The target, a polyketide cyclase from Dielma fastidiosa: MTSSKIKMTIDAPLTCVWEVVTSLENYTWRSDISKLEVINDKQFVEISQEGISTYFTITVTKPYQQWAFDIENDNMTGHWIGNFTDHETYTEVEFIETVTAKKILMKPFIKMYLKKQQAIYCQDLKRAVKDRN

The starting binder, a nanobody: QVQLQESGGGLVQPGGSLRLSCAASGRISSNSYMSWFRQAPGKEREFVAVADRSTNDKFYADSVQGRFTVSRDDAKNTVYLQMNSLKPEDTAVYYCAIIEILRYFGPIAYWGQGTQVTVSA

Structure prediction before any mutation:
Amino acid sequence: MTSSKIKMTIDAPLTCVWEVVTSLENYTWRSDISKLEVINDKQFVEISQEGISTYFTITVTKPYQQWAFDIENDNMTGHWIGNFTDHETYTEVEFIETVTAKKILMKPFIKMYLKKQQAIYCQDLKRAVKDRN
Amino acid sequence: QVQLQESGGGLVQPGGSLRLSCAASGRISSNSYMSWFRQAPGKEREFVAVADRSTNDKFYADSVQGRFTVSRDDAKNTVYLQMNSLKPEDTAVYYCAIIEILRYFGPIAYWGQGTQVTVSA
Repeated sequence: MTSSKIKMTIDAPLTCVWEVVTSLENYTWRSDISKLEVINDKQFVEISQEGISTYFTITVTKPYQQWAFDIENDNMTGHWIGNFTDHETYTEVEFIETVTAKKILMKPFIKMYLKKQQAIYCQDLKRAVKDRN
Repeated sequence: QVQLQESGGGLVQPGGSLRLSCAASGRISSNSYMSWFRQAPGKEREFVAVADRSTNDKFYADSVQGRFTVSRDDAKNTVYLQMNSLKPEDTAVYYCAIIEILRYFGPIAYWGQGTQVTVSA
């Protein structure tokens, strides 16, 4: 089990940041996925650029405060938590991701992977928020 | 399709050095990891070293930290493993691997055939 956390500020109001992050309809700001399919009110699937499906089950929705979900595919299980703090003209976000590899060869790479994915996610988010403001 | 060929293995005395090379044919993603694994007789294959192709970040197994250095030549599609201060416990077949790890899914891995490294007096 490997965990990674990133904490940062985004120069946008909380409502904008929350809506970008939690939108299951407007996902094209994400550079790492090709498609997102909603299954029901708690479950969705992301399809990677390489065509790999990953299944998500929403576990927490506290509007403008916290969004969390469980993650599953053939290669890993995980959990993601997003915490949001309002500072009026900017928003502080804290994203925590925990991953357990199902394949032993993945274990040495998980920490590097998580840091890289968090960086890409945050870059995409900053760009998406700037384009809306 | 990526094909990998290792070279540079051999017999060396304790304290000696070897440099392994792994030439890749075909197209390699900029988001890949160029890595080395090894397998000693009667043991499971284990991680040795990795270079992140996109960031130049490098990571080593504790057992080789400070003795081994991974590097790459992108123009030749080649990754290297410089092995210094070799010990008998470094005796193994060394495998090159190209690993693609994308968000929330497992790696796509291409493996070489392996090259034998033997460290003995």

The site combines a helical surface of the target, including Met106, Phe109, Met112, Tyr113 and Lys116, with neighbouring strands and loops. The binder's CDR1, CDR2 and framework meet the helical part, while CDR3 reaches toward target Glu50, Asn73 and Met76. Residues are numbered sequentially along each chain, and every substitution is in the binder. All structures and changes in binding here are computed, not measured. Each variant is built on, and compared with, the incumbent, the best design so far.

## Variant 1: F105I

Binder Phe105, in CDR3, only grazes target Ile52, Asn73, Asn75 and Tyr113. Is F105I predicted to weaken binding?

Result: Yes, predicted binding is weaker. Ile105 packs against target Glu50 and Ile52 and makes a backbone hydrogen bond to Asn75. These added contacts do not explain the loss, and the starting design stays.

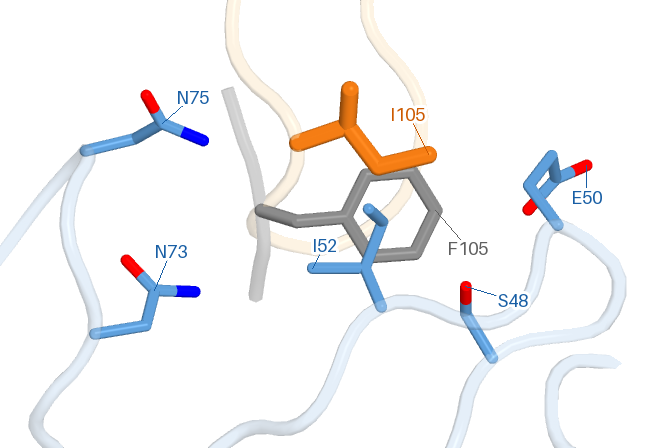
F105I beside target Glu50, Ile52 and Asn75, with the old side chain gray, the new one orange and target residues blue. The close-ups each come from a single predicted structure, whose polar contacts are dashed; the text goes by what most predictions agree on, which may be fewer bonds.

## Variant 2: F105L

Is F105L, replacing the same loosely held ring, likely to hurt the interaction?

Result: No, it is predicted to help, and this variant becomes the incumbent. Leu105 packs against target Met76, Val99, Ala101 and Tyr113, with a backbone hydrogen bond to Asn75. Binder Tyr33, Arg103 and Tyr104 also gain hydrogen bonds. Leucine branches farther from the backbone than isoleucine, which may let it reach this hydrophobic patch.

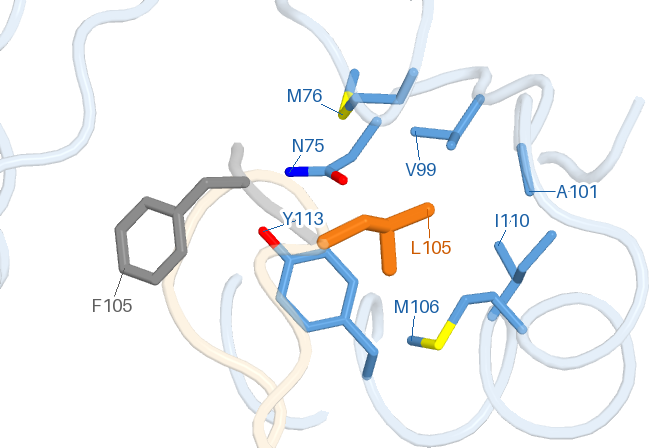
F105L among target Met76, Val99, Ala101 and Tyr113.

## Variant 3: Y33F and Y104N

Binder Tyr33, in CDR1, packs against target Phe109 and Met112 and hydrogen-bonds to Lys116. Binder Tyr104, in CDR3, contacts target Thr54, Phe56, Ile71 and Met76 and hydrogen-bonds to Arg30 and Glu46. Do Y33F and Y104N give better predicted affinity than the incumbent has?

Result: No, poorer predicted affinity. Phe33 lacks the hydroxyl that bonded to target Lys116, and Asn104 keeps only Thr54 and a backbone bond to Asn73. Either substitution could be responsible, and neither is kept.

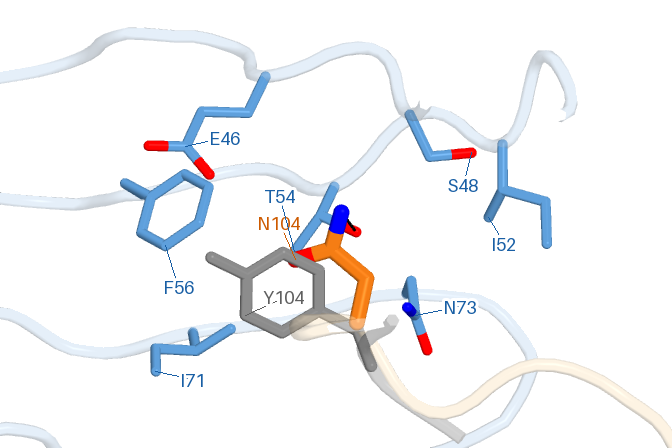
Y104N near target Thr54, Phe56, Ile71 and Asn73.

## Variant 4: S54Y and L105I

Binder Ser54, in CDR2, hydrogen-bonds to target Lys116, and binder Leu105 occupies the patch around target Met76. Is the target expected to be bound less tightly after S54Y and L105I?

Result: Yes, much less tightly in the model, so the incumbent stays. No reliable pose emerges, leaving no contacts to interpret. Isoleucine has already fared poorly at 105, but the bulky Tyr54 may contribute.

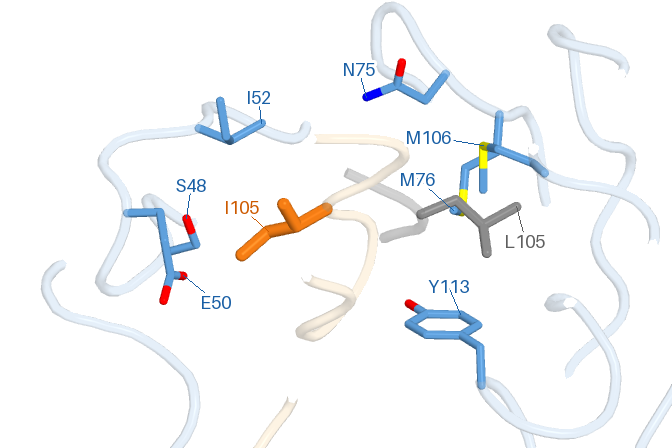
L105I with target Ile52, Asn75, Met76 and Tyr113.

## Variant 5: T55L and L105N

Binder Thr55, in CDR2, just brushes target Lys116, while binder Leu105 packs against target Met76, Val99, Ala101 and Tyr113. Do T55L and L105N make this a weaker binder in the model?

Result: Yes, predicted binding is far weaker, and both are dropped. Leu55 packs against target Lys116, but Asn105 leaves the hydrophobic patch for Ile52. A polar amide probably suits that patch poorly, though its effect is not isolated.

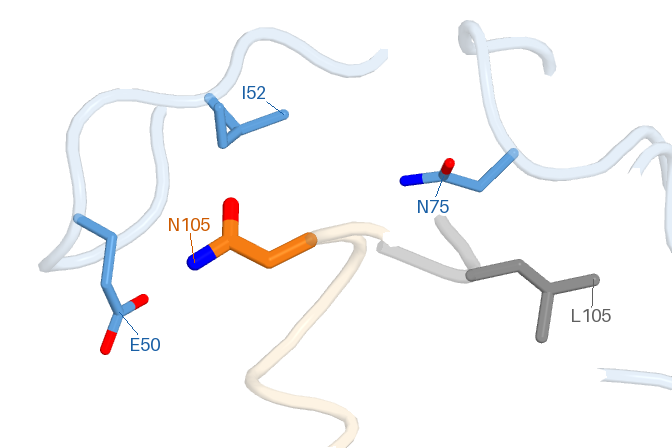
L105N near target Glu50, Ile52 and Asn75, with the old binder laid onto the new pose.

## Variant 6: S35Y and Y104L

Binder Ser35, in CDR1, lies against target Phe109, and binder Tyr104 reaches target Phe56, Ile71 and Glu46. Are S35Y and Y104L likely to harm the interaction?

Result: Yes, the predicted harm is large, and the incumbent stands. The complex cannot be modelled with confidence. Tyrosine may be too big for the space beside target Phe109, but Leu104 could also be responsible.

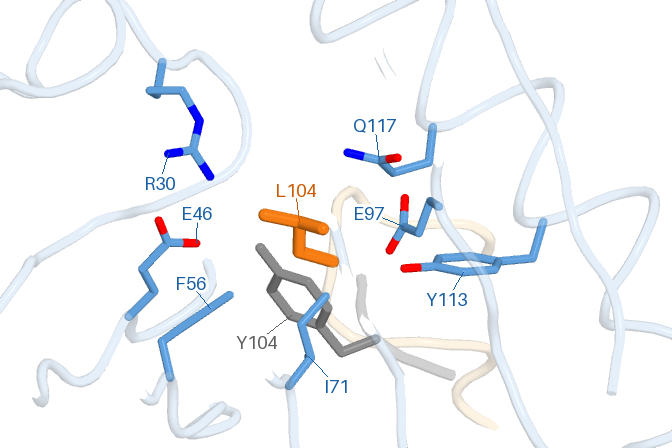
Y104L with target Arg30, Glu46, Phe56 and Ile71.

## Variant 7: S54D and G106R

Binder Ser54 bonds to target Lys116, and binder Gly106, in CDR3, lightly touches target Ile52 and Asn75. Do S54D and G106R improve on the incumbent's predicted affinity?

Result: No, predicted affinity is about equal, so the incumbent remains. Despite its charge, Asp54 only skims target Lys116. Arg106 packs against target Ile52, while binder Leu105 loses its bond to target Asn75. Gains and losses may cancel.

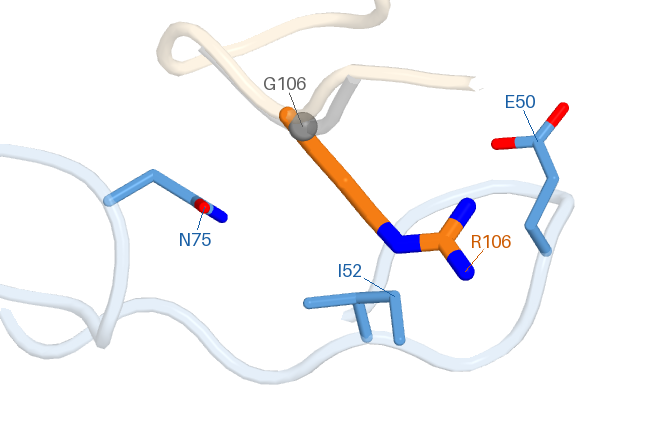
G106R beside target Glu50, Ile52 and Asn75.

## Variant 8: Y104G and P107Y

Besides its side-chain contacts, binder Tyr104 makes backbone hydrogen bonds to target Asn73 and Tyr113. Binder Pro107, in CDR3, rests on target Met106. Will the modelled grip on the target loosen after Y104G and P107Y?

Result: No, predicted binding is much tighter, making this the incumbent. Gly104 keeps both backbone bonds and adds one to target Asn75. Tyr107 spreads across target Lys103, Leu105 and Met106, and binder Arg103 gains a salt bridge to target Glu46. Glycine's flexibility may let the loop settle while the new ring covers more of the helix, but the credit cannot be divided.

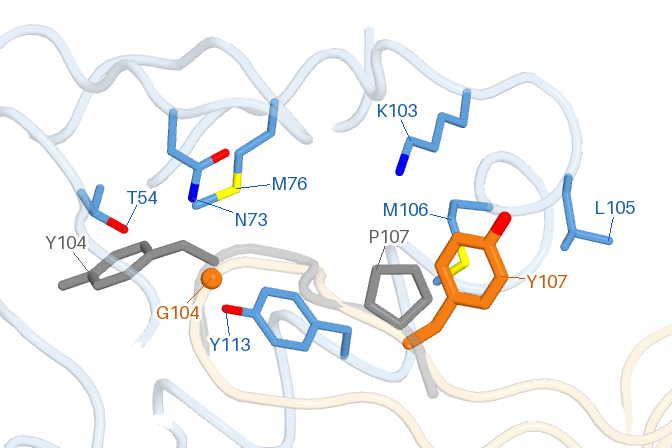
Y104G and P107Y with target Asn73, Lys103, Leu105, Met106 and Tyr113.

## Variant 9: G106L

Binder Gly106 still makes only faint contact with target Ile52 and Asn75. Is G106L predicted to weaken binding?

Result: Yes, predicted binding is far weaker, and glycine stays. Leu106 packs against target Met106 and Phe109, but the pose shifts. Binder Tyr33, Ile101 and Leu105 lose target Phe109, Met106 and Met76, respectively. The new side chain seems to displace established packing.

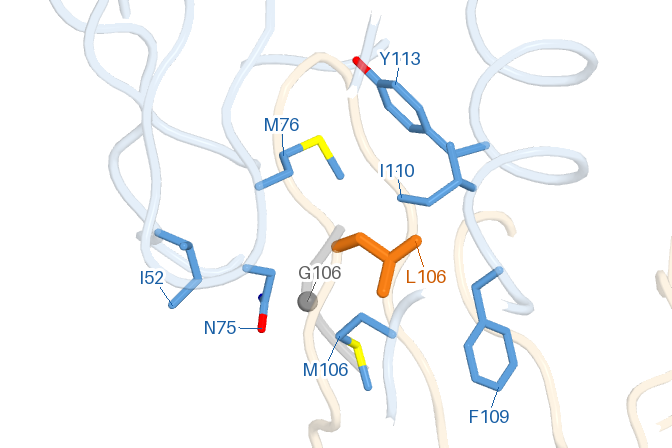
G106L near target Met106, Phe109 and Tyr113.

## Variant 10: L102Y and G106A

Binder Leu102, in CDR3, packs against target Glu50 and Ile52, and binder Gly106 sits at the edge of Ile52 and Asn75. Are L102Y and G106A likely to hurt the interaction?

Result: Yes, they are predicted to hurt it greatly, and the incumbent holds. Without a dependable pose, contacts cannot show which substitution matters.

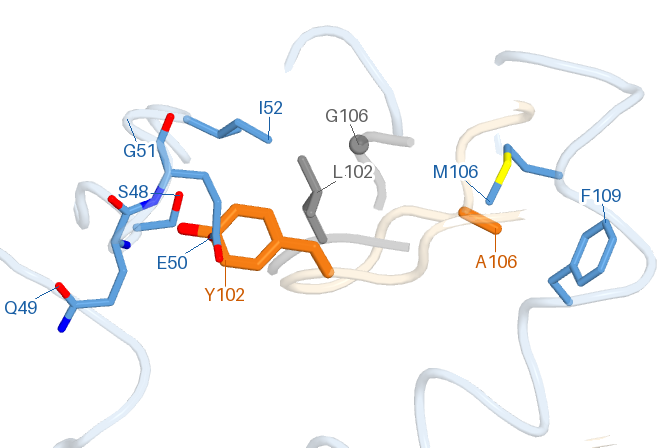
L102Y and G106A near target Glu50, Ile52 and Met106, with the variant laid onto the earlier design's pose.

## Variant 11: G106A

Does G106A alone, adding one methyl group near target Ile52 and Asn75, give better predicted affinity?

Result: No, far poorer predicted affinity, so it is discarded. Ala106 makes little contact, and binder Gly104 loses its backbone bond to target Asn75. This loop may need a backbone shape that glycine adopts easily. If so, the need depends on context, since Arg106 was tolerated alongside S54D before positions 104 and 107 changed.

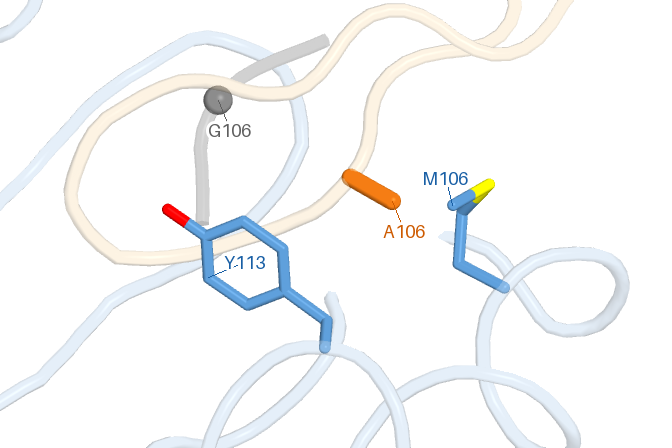
G106A beside target Met106 and Tyr113, with the old binder laid onto the new pose.

## Variant 12: R103P and Y107P

Binder Arg103, in CDR3, forms salt bridges with target Asp32 and Glu46 and hydrogen-bonds to Gln117, but lies near the like-charged Arg30. Binder Tyr107 covers target Lys103, Leu105 and Met106. Is the target expected to be held less tightly after R103P and Y107P?

Result: Yes, far less tightly in the model, and the pair is rejected. Pro103 hardly reaches the target, Pro107 misses target Met106, and binder Gly104 loses all its backbone hydrogen bonds to the target. Together, the prolines may hold the loop in an unsuitable shape.

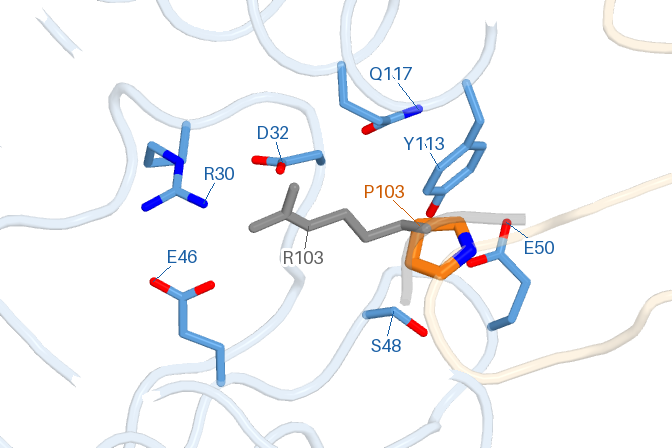
R103P with target Arg30, Asp32, Glu46 and Gln117.

## Variant 13: S54E and L105F

Binder Ser54 bonds to target Lys116, and binder Leu105 now packs against target Met76, Ala101, Met106 and Tyr113. Do S54E and L105F weaken predicted binding?

Result: Yes, it is predicted to be weaker, leaving the incumbent in place. Glu54 forms a salt bridge with target Lys116, and Phe105 keeps leucine's partners while adding Asn75, Phe109 and Ile110. The contacts do not account for the loss, although it agrees with the earlier preference for leucine over phenylalanine.

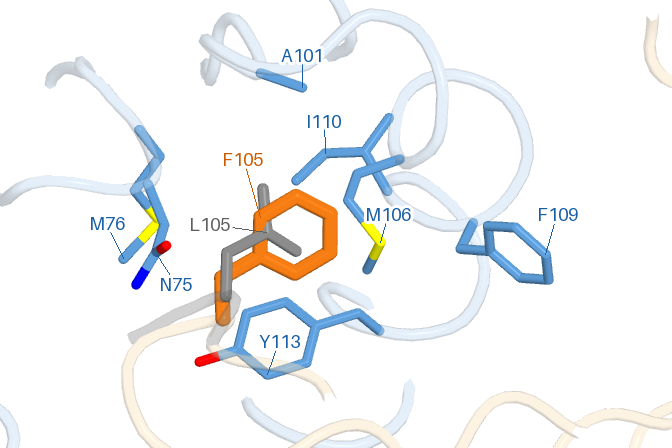
L105F among target Met76, Met106, Phe109, Ile110 and Tyr113.

## Variant 14: L102Y and R103P

Binder Leu102 lies against target Glu50 and Ile52, and binder Arg103 pairs with target Asp32 and Glu46. Are L102Y and R103P likely to damage the interaction?

Result: No, they are predicted to help, and the variant becomes the incumbent. Tyr102 packs against target Glu50, Pro103 against Asp32 and Gln117, and binder Ser35 regains target Phe109. Proline may steady the loop and relieve repulsion from target Arg30, offsetting the lost salt bridges. Neither substitution is tested alone, and their earlier setbacks may owe more to their partners, G106A and Y107P.

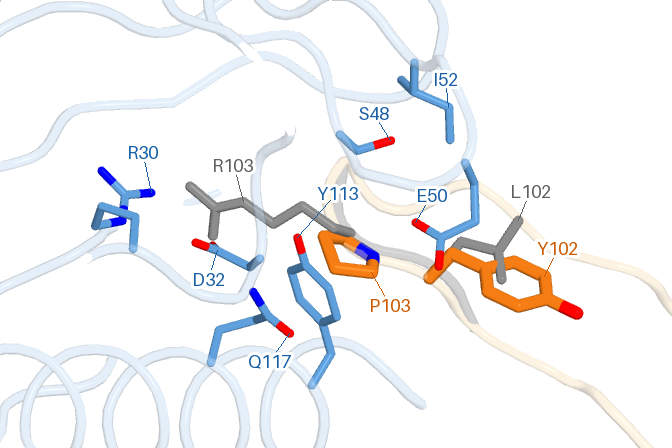
R103P and L102Y with target Arg30, Asp32, Glu50 and Gln117.

## Variant 15: G106A

In this revised loop, binder Gly106 still grazes target Ile52 and Asn75. Does G106A now give better predicted affinity than the incumbent has?

Result: No, predicted affinity is far poorer, and glycine is retained. Ala106 only brushes target Met106, while binder Ile101 loses target Met106 and Phe109, and binder Tyr33 loses Phe109. Again, a small addition appears to disturb packing elsewhere.

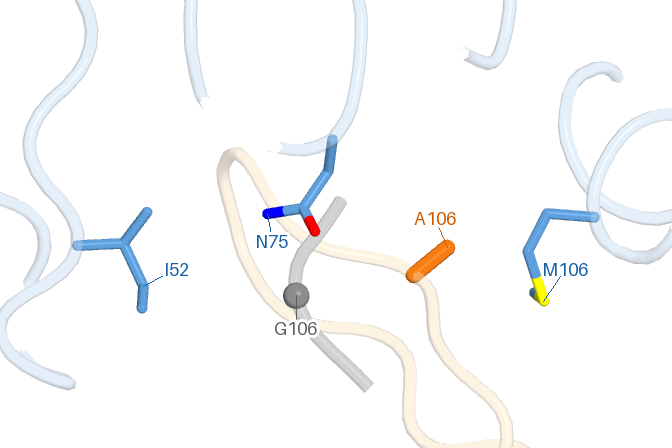
G106A near target Ile52, Asn75 and Met106.

## What the target wants

The best design is variant 14: QVQLQESGGGLVQPGGSLRLSCAASGRISSNSYMSWFRQAPGKEREFVAVADRSTNDKFYADSVQGRFTVSRDDAKNTVYLQMNSLKPEDTAVYYCAIIEIYPGLGYIAYWGQGTQVTVSA

It carries L102Y, R103P, Y104G, F105L and P107Y, all in CDR3. It is predicted to bind far better than the starting design, with a confidently modelled interface.

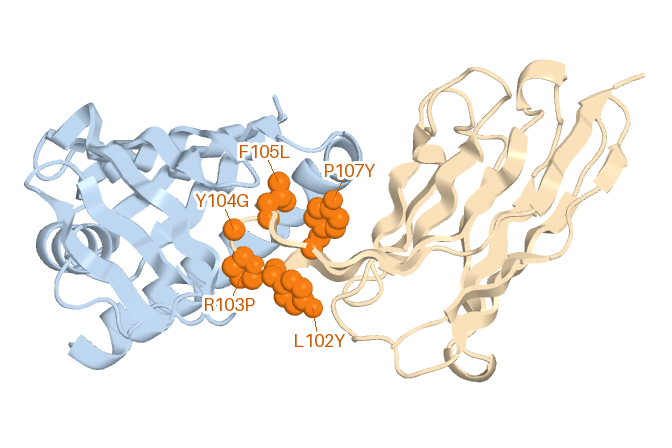
The final complex, with the target pale blue, the binder pale orange and side chains that differ from the start as orange spheres.

The predictions favor a largely hydrophobic cover for the target's helical surface around Phe109, supplied by binder Tyr33, Phe37, Phe47, Val50, Ile99, Ile101 and Trp111, with a small Ser35 among them. Target Lys116 takes polar partners in binder Tyr33, Asp52 and Ser54. Acidic residues at 54 bring no predicted gain in the pairs tried.

In CDR3, the predictions favor leucine at 105 for the patch around target Met76, Ala101 and Tyr113. They favor Gly104, whose backbone bonds to target Asn73, Asn75 and Tyr113, together with Tyr107 over target Lys103, Leu105 and Met106. Tyr102 and Pro103 are likewise favored as a pair, and Gly106 is best kept.

They disfavor alanine or leucine at binder position 106, isoleucine or phenylalanine at 105, and prolines at both 103 and 107. Tyrosine at 35 or 54 and asparagine at 105 are also suspect, though each appears only with another substitution. Throughout, the loop's fit seems to matter more than added contacts.